Researcher: A tyrosine on a helix sits amid the site on our target, a corrinoid adenosyltransferase from the Microgenomates group. The binder is a nanobody, numbered sequentially along its chain.

Target: MSIYTRTGDNGTTSLFGGKRVLKSDLLVETYGIIDELSSFLGLLIFYIKNKSDKKDVTAIQKDLYLIMGNLAGARTNLNPLDKRIAQFEKEIDLLENQLPPLSQFVLPQGSIVSIYAHICRTICRRAERNFVRYYNSQKSKQKNFKSILSYFNRLSDYLYIKARQYNKNKKEEMRV

Starting nanobody: EVQLVESGGGLVQAGGSLRLSCVASGITISNGLVAWYRQPPGNERDWVATILFMHTYVADSVKGRFTVSRDNAKNTLYLQMNSLEPEDTATYYCWDNRHRIWGQGTLVTVSS

Predicted structure:
Amino acid sequence: MSIYTRTGDNGTTSLFGGKRVLKSDLLVETYGIIDELSSFLGLLIFYIKNKSDKKDVTAIQKDLYLIMGNLAGARTNLNPLDKRIAQFEKEIDLLENQLPPLSQFVLPQGSIVSIYAHICRTICRRAERNFVRYYNSQKSKQKNFKSILSYFNRLSDYLYIKARQYNKNKKEEMRV
Amino acid sequence: EVQLVESGGGLVQAGGSLRLSCVASGITISNGLVAWYRQPPGNERDWVATILFMHTYVADSVKGRFTVSRDNAKNTLYLQMNSLEPEDTATYYCWDNRHRIWGQGTLVTVSS
């Protein structure tokens, strides 16, 4: 019996003497992490005082719903993601001009709202890593998946700068 | 033997209802992404509905008319189809994403 099989070419990978890792499990893992991110964004919204920021984070949850639907097989329109990415970039640029420059790593401490923004940032990065694994496992790369990759990347940057903003009035950033 | 077997298709008048079943053998479908697709005559398979965990998704064309559900005790996926239209005429397939298998399909014909 061959140690090597062709099952990897059909969405599975066989390992010598080891556990088979299904490429379809990457989809479900990514979906689960996105669902987790949306839940923690709900907790972040609870602690946000600024009404405009609450609306912005709620819009992010709606964007995540579109992505989850797409992963579940729905033919969702992902054009709103490109608009949101541009919105993130504008807000990041604005806030970077208002915040002290950093030359050091910032510890994720401070106000409770800043802490939860950092938690959401790290979950967003985990979602991005798992989506990249899933994306790379695909035989044919779907065009709209680049928008999803860019979305996760920019969202983590947005959450980082918001976490800094939420600490500005407290002077609580711990630098290493 | 691993398989998915659909049933419940048939001929129905427009405005009528059908419930499709997909029974899984040799695999468990309770924890994975399972879906309904349909292939209209002369066309490609189109996504209809998905269930994953406790979340359900349906195509815009059938929203409010079709409901997907799963019975873990029976290892069975269901599609409840209400207010059927002639455009719903298709062969309906069950799909298990984890194992990447299709059922053989069940034909639904909706007459005017």

Modeller: That tyrosine is target Y31, contacted by the nanobody's CDR2 residues L52, F53, H55 and Y57. CDR3 meets target S24 and D25. Every structure and effect here is computed, and none is measured.

Researcher: What happens with Y57E in CDR2 and R100N in CDR3?

Modeller: Predicted affinity falls sharply, and no reliable pose emerges. Y57 hydrogen-bonds to target Y31 and packs against Y31, Y65, M68, G69 and A72. Glutamate probably suits that largely nonpolar patch poorly. R100 has no steady contact, though its substitution could contribute.

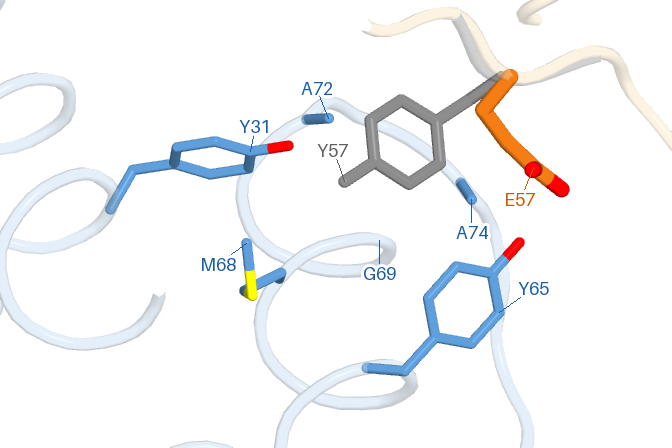
Y57E overlaid on the earlier pose near target Y31, Y65 and M68, with the old side chain gray, the new orange and target residues blue. The close-ups each come from a single predicted structure, whose polar contacts are dashed; the text goes by what most predictions agree on, which may be fewer bonds.

Researcher: And R98Y in CDR3?

Modeller: Predicted affinity is far lower, with no dependable pose. R98 makes a backbone hydrogen bond to target S24 and a salt bridge with D25. Tyrosine cannot supply the positive charge, which may explain the loss.

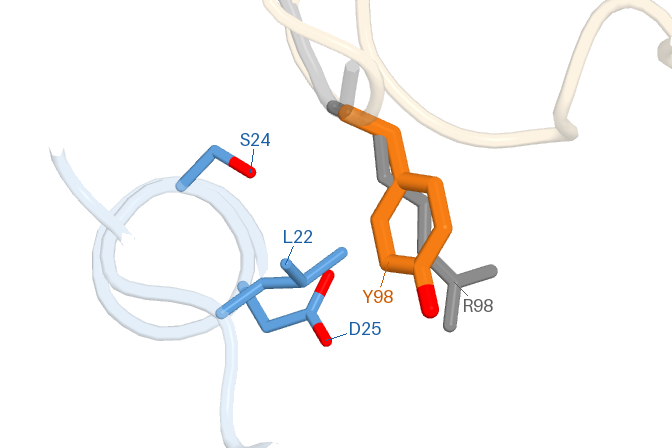
R98Y overlaid on the earlier pose near target S24 and D25.

Researcher: What about L52M, Y57L and N97W together?

Modeller: Predicted affinity falls steeply, and the placement is uncertain. L52 packs on target V28 and Y31, while CDR3's N97 has a backbone hydrogen bond to S24. Both neighborhoods change while 57 loses its ring, so the cause cannot be singled out.

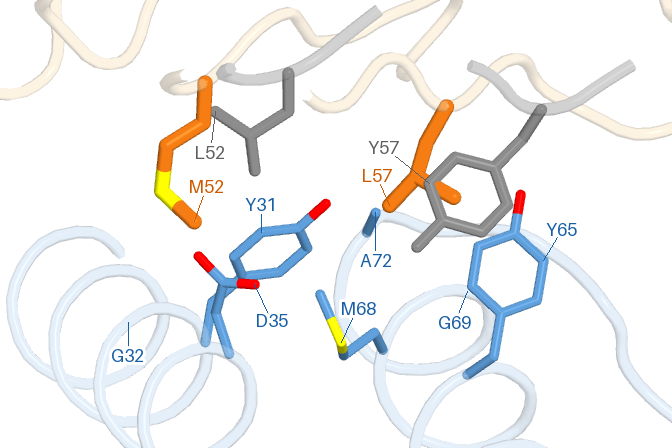
Y57L and L52M near target Y31, Y65 and M68.

Researcher: How does L52D with R100K fare?

Modeller: This variant has much lower predicted affinity and no convincing pose. Lysine keeps the charge at 100, so the likelier problem is aspartate, which is costly to bury where leucine meets target V28 and Y31.

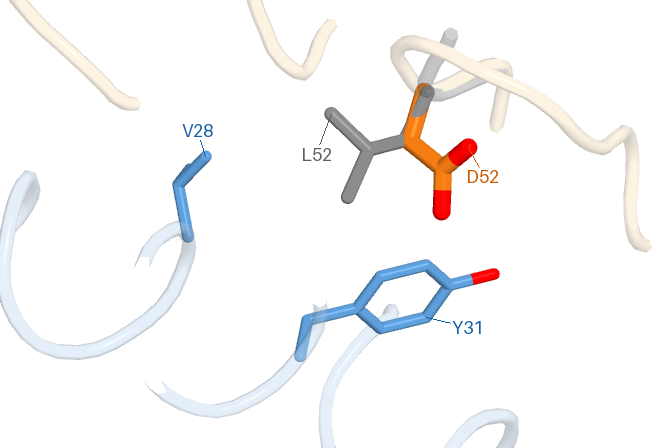
L52D overlaid on the earlier pose beside target V28 and Y31.

Researcher: Suppose Y57F accompanies N97W.

Modeller: Predicted affinity falls a long way, without a trustworthy pose. Phenylalanine lacks the hydroxyl for bonding to target Y31, and tryptophan adds considerable bulk near S24. Either could be responsible.

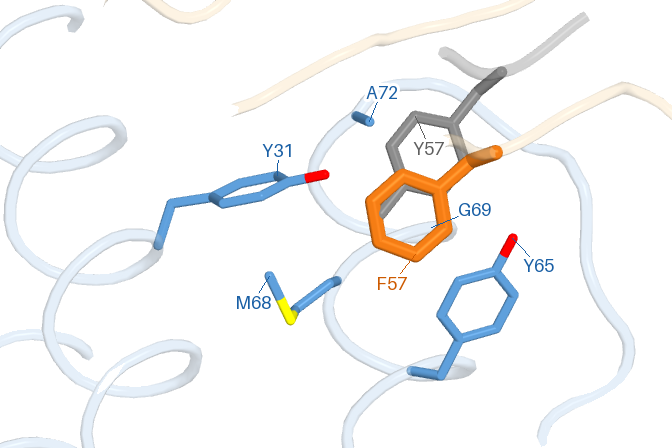
Y57F near target Y31, Y65, M68, G69 and A72.

Researcher: What does N97L do alone?

Modeller: Predicted affinity is much lower, and the pose is unresolved. N97's bond to target S24 involves backbone, so that contact doesn't readily explain it. Perhaps a polar side chain helps shape the loop.

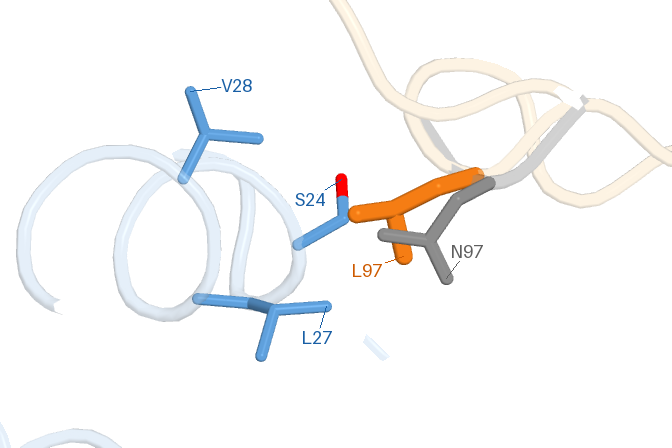
N97L overlaid on the earlier pose near target S24, L27 and V28.

Researcher: And L52F with F53T?

Modeller: There is a large fall in predicted affinity, with no clear placement. Both original residues pack against target V28 and Y31. A ring at 52 might crowd them, or threonine at 53 might cover too little.

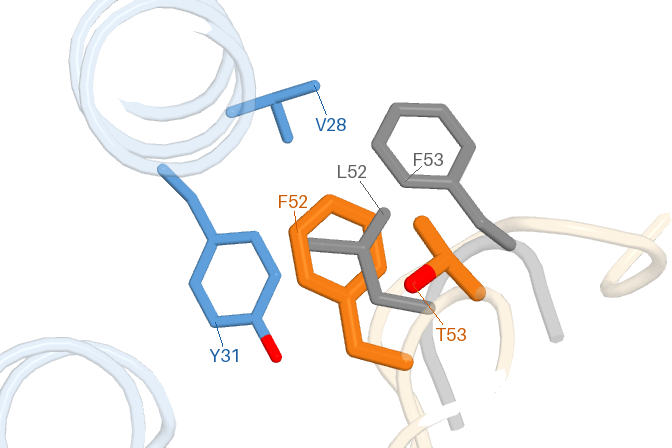
L52F and F53T beside target V28 and Y31.

Researcher: What about L33Y in CDR1?

Modeller: Predicted affinity is essentially unchanged. Leucine only grazes target L27, L71 and A72. Tyrosine packs against L27, V28 and A72 and hydrogen-bonds to the backbone of L71 and A72. Those added contacts bring no evident gain, so the starting design remains the current lead.

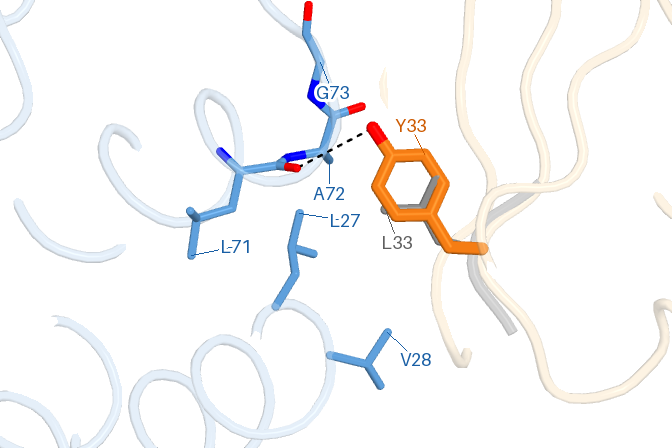
L33Y among target L27, V28, L71 and A72.

Researcher: How do L33I, Y57D and R100M combine?

Modeller: Predicted affinity falls heavily, leaving no credible pose. Binder L33 and R100 make little or no contact, so I suspect Y57D, which trades the ring against target Y65 and M68 for a short, charged group.

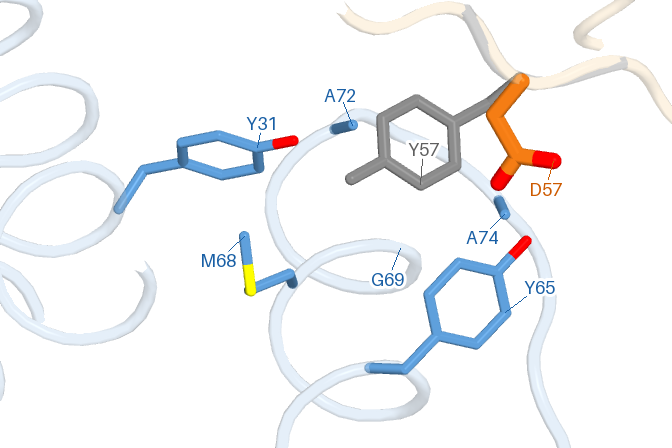
Y57D overlaid on the earlier pose near target Y31, Y65 and M68.

Researcher: And T50F, H55W and Y57V, all in CDR2?

Modeller: Predicted affinity is far lower, and the nanobody cannot be placed reliably. T50 hydrogen-bonds to target A72's backbone, while H55 and Y57 bond to Y31. The substitutions threaten all these bonds and reshape the packing surface.

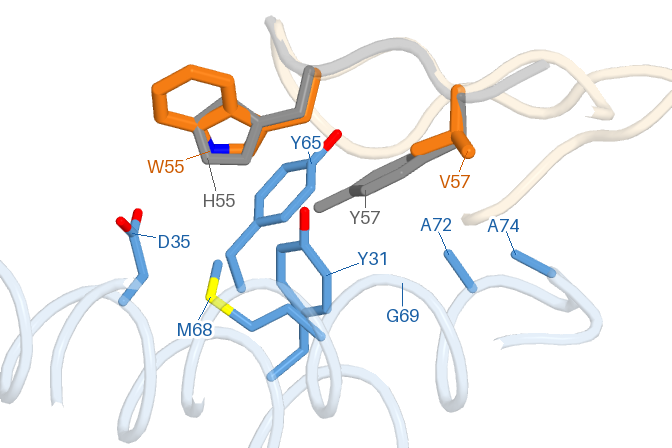
Y57V and H55W overlaid on the earlier pose near target Y31, D35 and Y65.

Researcher: What about Y57F by itself?

Modeller: Predicted affinity rises, making this the current lead. The hydrogen bond to target Y31 disappears, but the ring still packs against Y31, Y65, M68, G69 and A72. Packing apparently matters more than the hydroxyl. This also implicates N97W in the earlier pairing with Y57F.

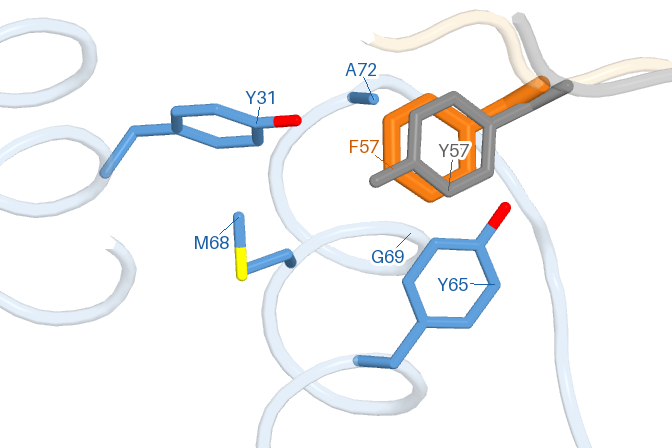
Y57F against target Y31, Y65, M68, G69 and A72.

Researcher: From there, what do T50S and F57M do?

Modeller: Predicted affinity falls sharply, with no settled pose. Serine keeps a hydroxyl but lacks threonine's methyl, possibly loosening the fit at target A72. Flexible methionine may also fill F57's place less well than a flat ring.

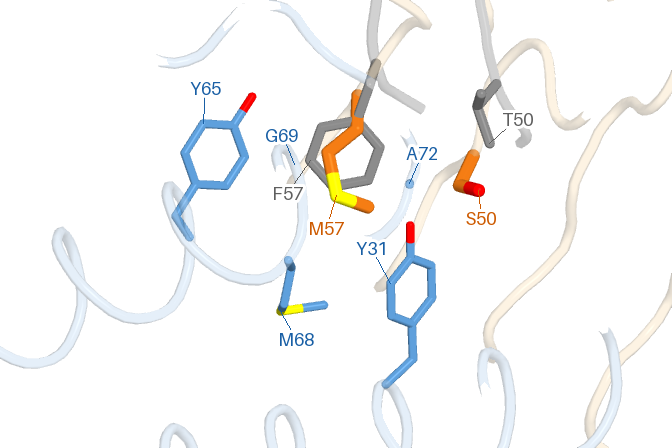
F57M and T50S near target Y31, M68 and A72.

Researcher: And H55V with F57D?

Modeller: The pair gives much lower predicted affinity and no reliable pose. Valine cannot reproduce H55's hydrogen bond to target Y31, and aspartate brings charge to the patch F57 covers. Both plausibly hurt.

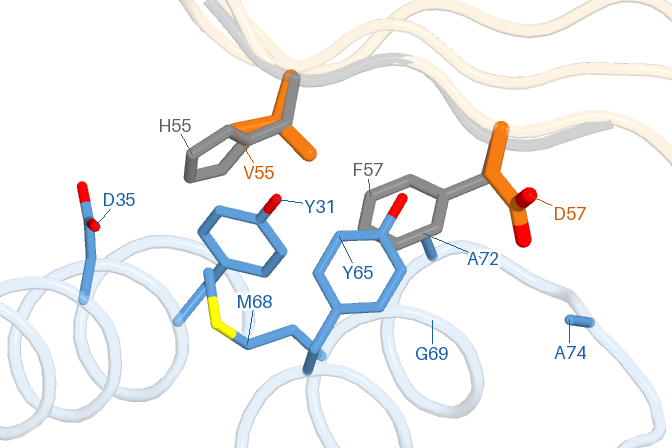
F57D and H55V overlaid on the earlier pose near target Y31, D35 and Y65.

Researcher: What comes of L33M, L52I and N97H?

Modeller: Predicted affinity is higher, and all three enter the current lead. M33 packs on target L27 and A72, which leucine only brushes. I52 retains the contacts with V28 and Y31. N97 scarcely reaches S24 in the preceding lead, whereas H97 makes a backbone hydrogen bond to it and packs on S24 and L27. Closer packing around L27 may help, but no single substitution can claim the gain.

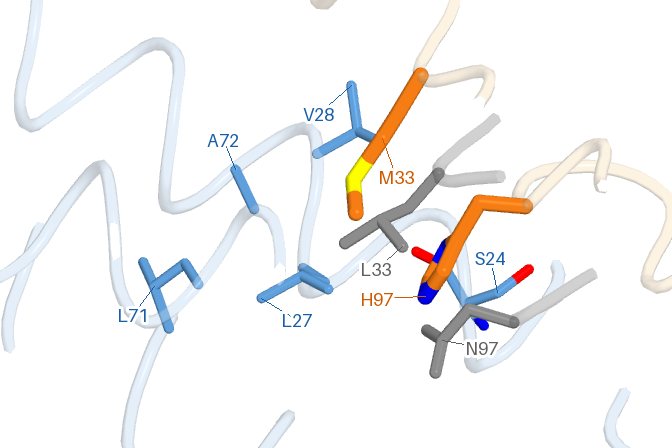
L33M and N97H near target S24, L27 and A72.

Researcher: How about F53L with F57W?

Modeller: Predicted affinity rises, and both are carried forward. W57 covers the same target patch as phenylalanine and restores a hydrogen bond to Y31, as its ring NH allows. L53 keeps V28 but gives up F53's contacts with Y31 and G32. The pose also shifts, so the benefit cannot be assigned to tryptophan alone.

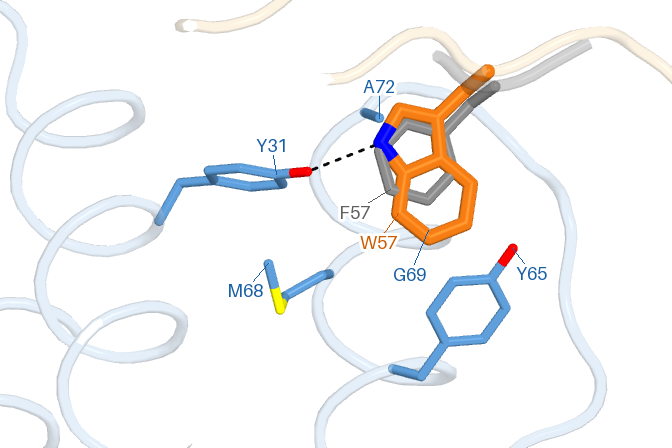
F57W against target Y31, Y65, M68, G69 and A72.

Researcher: And M54G in CDR2?

Modeller: Predicted affinity stays about level. Neither methionine nor glycine makes steady contact with the target, which suggests this side chain contributes little. The current lead keeps M54.

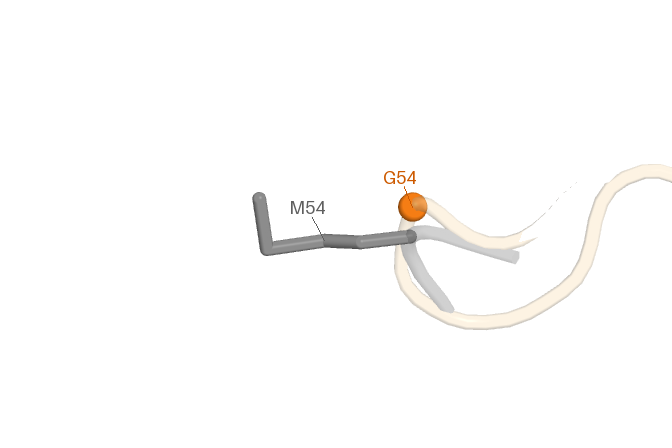
M54G, with no target residue close enough to be drawn.

Researcher: Which design comes out best overall?

Modeller: The one carrying L33M, L52I, F53L, Y57W and N97H. Its predicted affinity is far higher than the starting design's, and its interface is modelled confidently.

Final nanobody: EVQLVESGGGLVQAGGSLRLSCVASGITISNGMVAWYRQPPGNERDWVATIILMHTWVADSVKGRFTVSRDNAKNTLYLQMNSLEPEDTATYYCWDHRHRIWGQGTLVTVSS

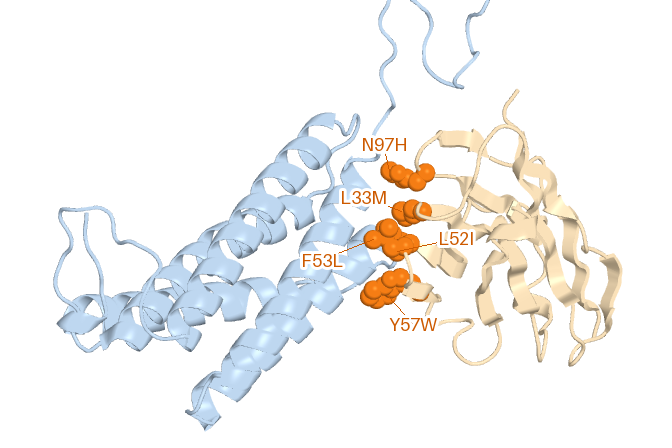
The final complex, with the target pale blue, the binder pale orange and side chains that differ from the start as orange spheres.

Researcher: So what does this target want from a binder?

Modeller: The predictions favor an aromatic ring at binder position 57, against target Y31, Y65, M68, G69 and A72, with tryptophan in the best design. Aliphatic residues at 52 and 53 cover target V28, and methionine at 33 meets L27 and A72. Polar partners surround these: binder H55 bonds to target Y31, while T50 and framework W47 bond to A72's backbone. In CDR3, the predictions favor polar histidine at 97 and arginine at 98, which end up bonding to target D25 and K23's backbone, respectively.

They argue against leucine or tryptophan at 97 and tyrosine at 98. Acidic residues at 52 or 57, and any nonaromatic residue at 57, also look worth avoiding, though those appear only alongside other substitutions.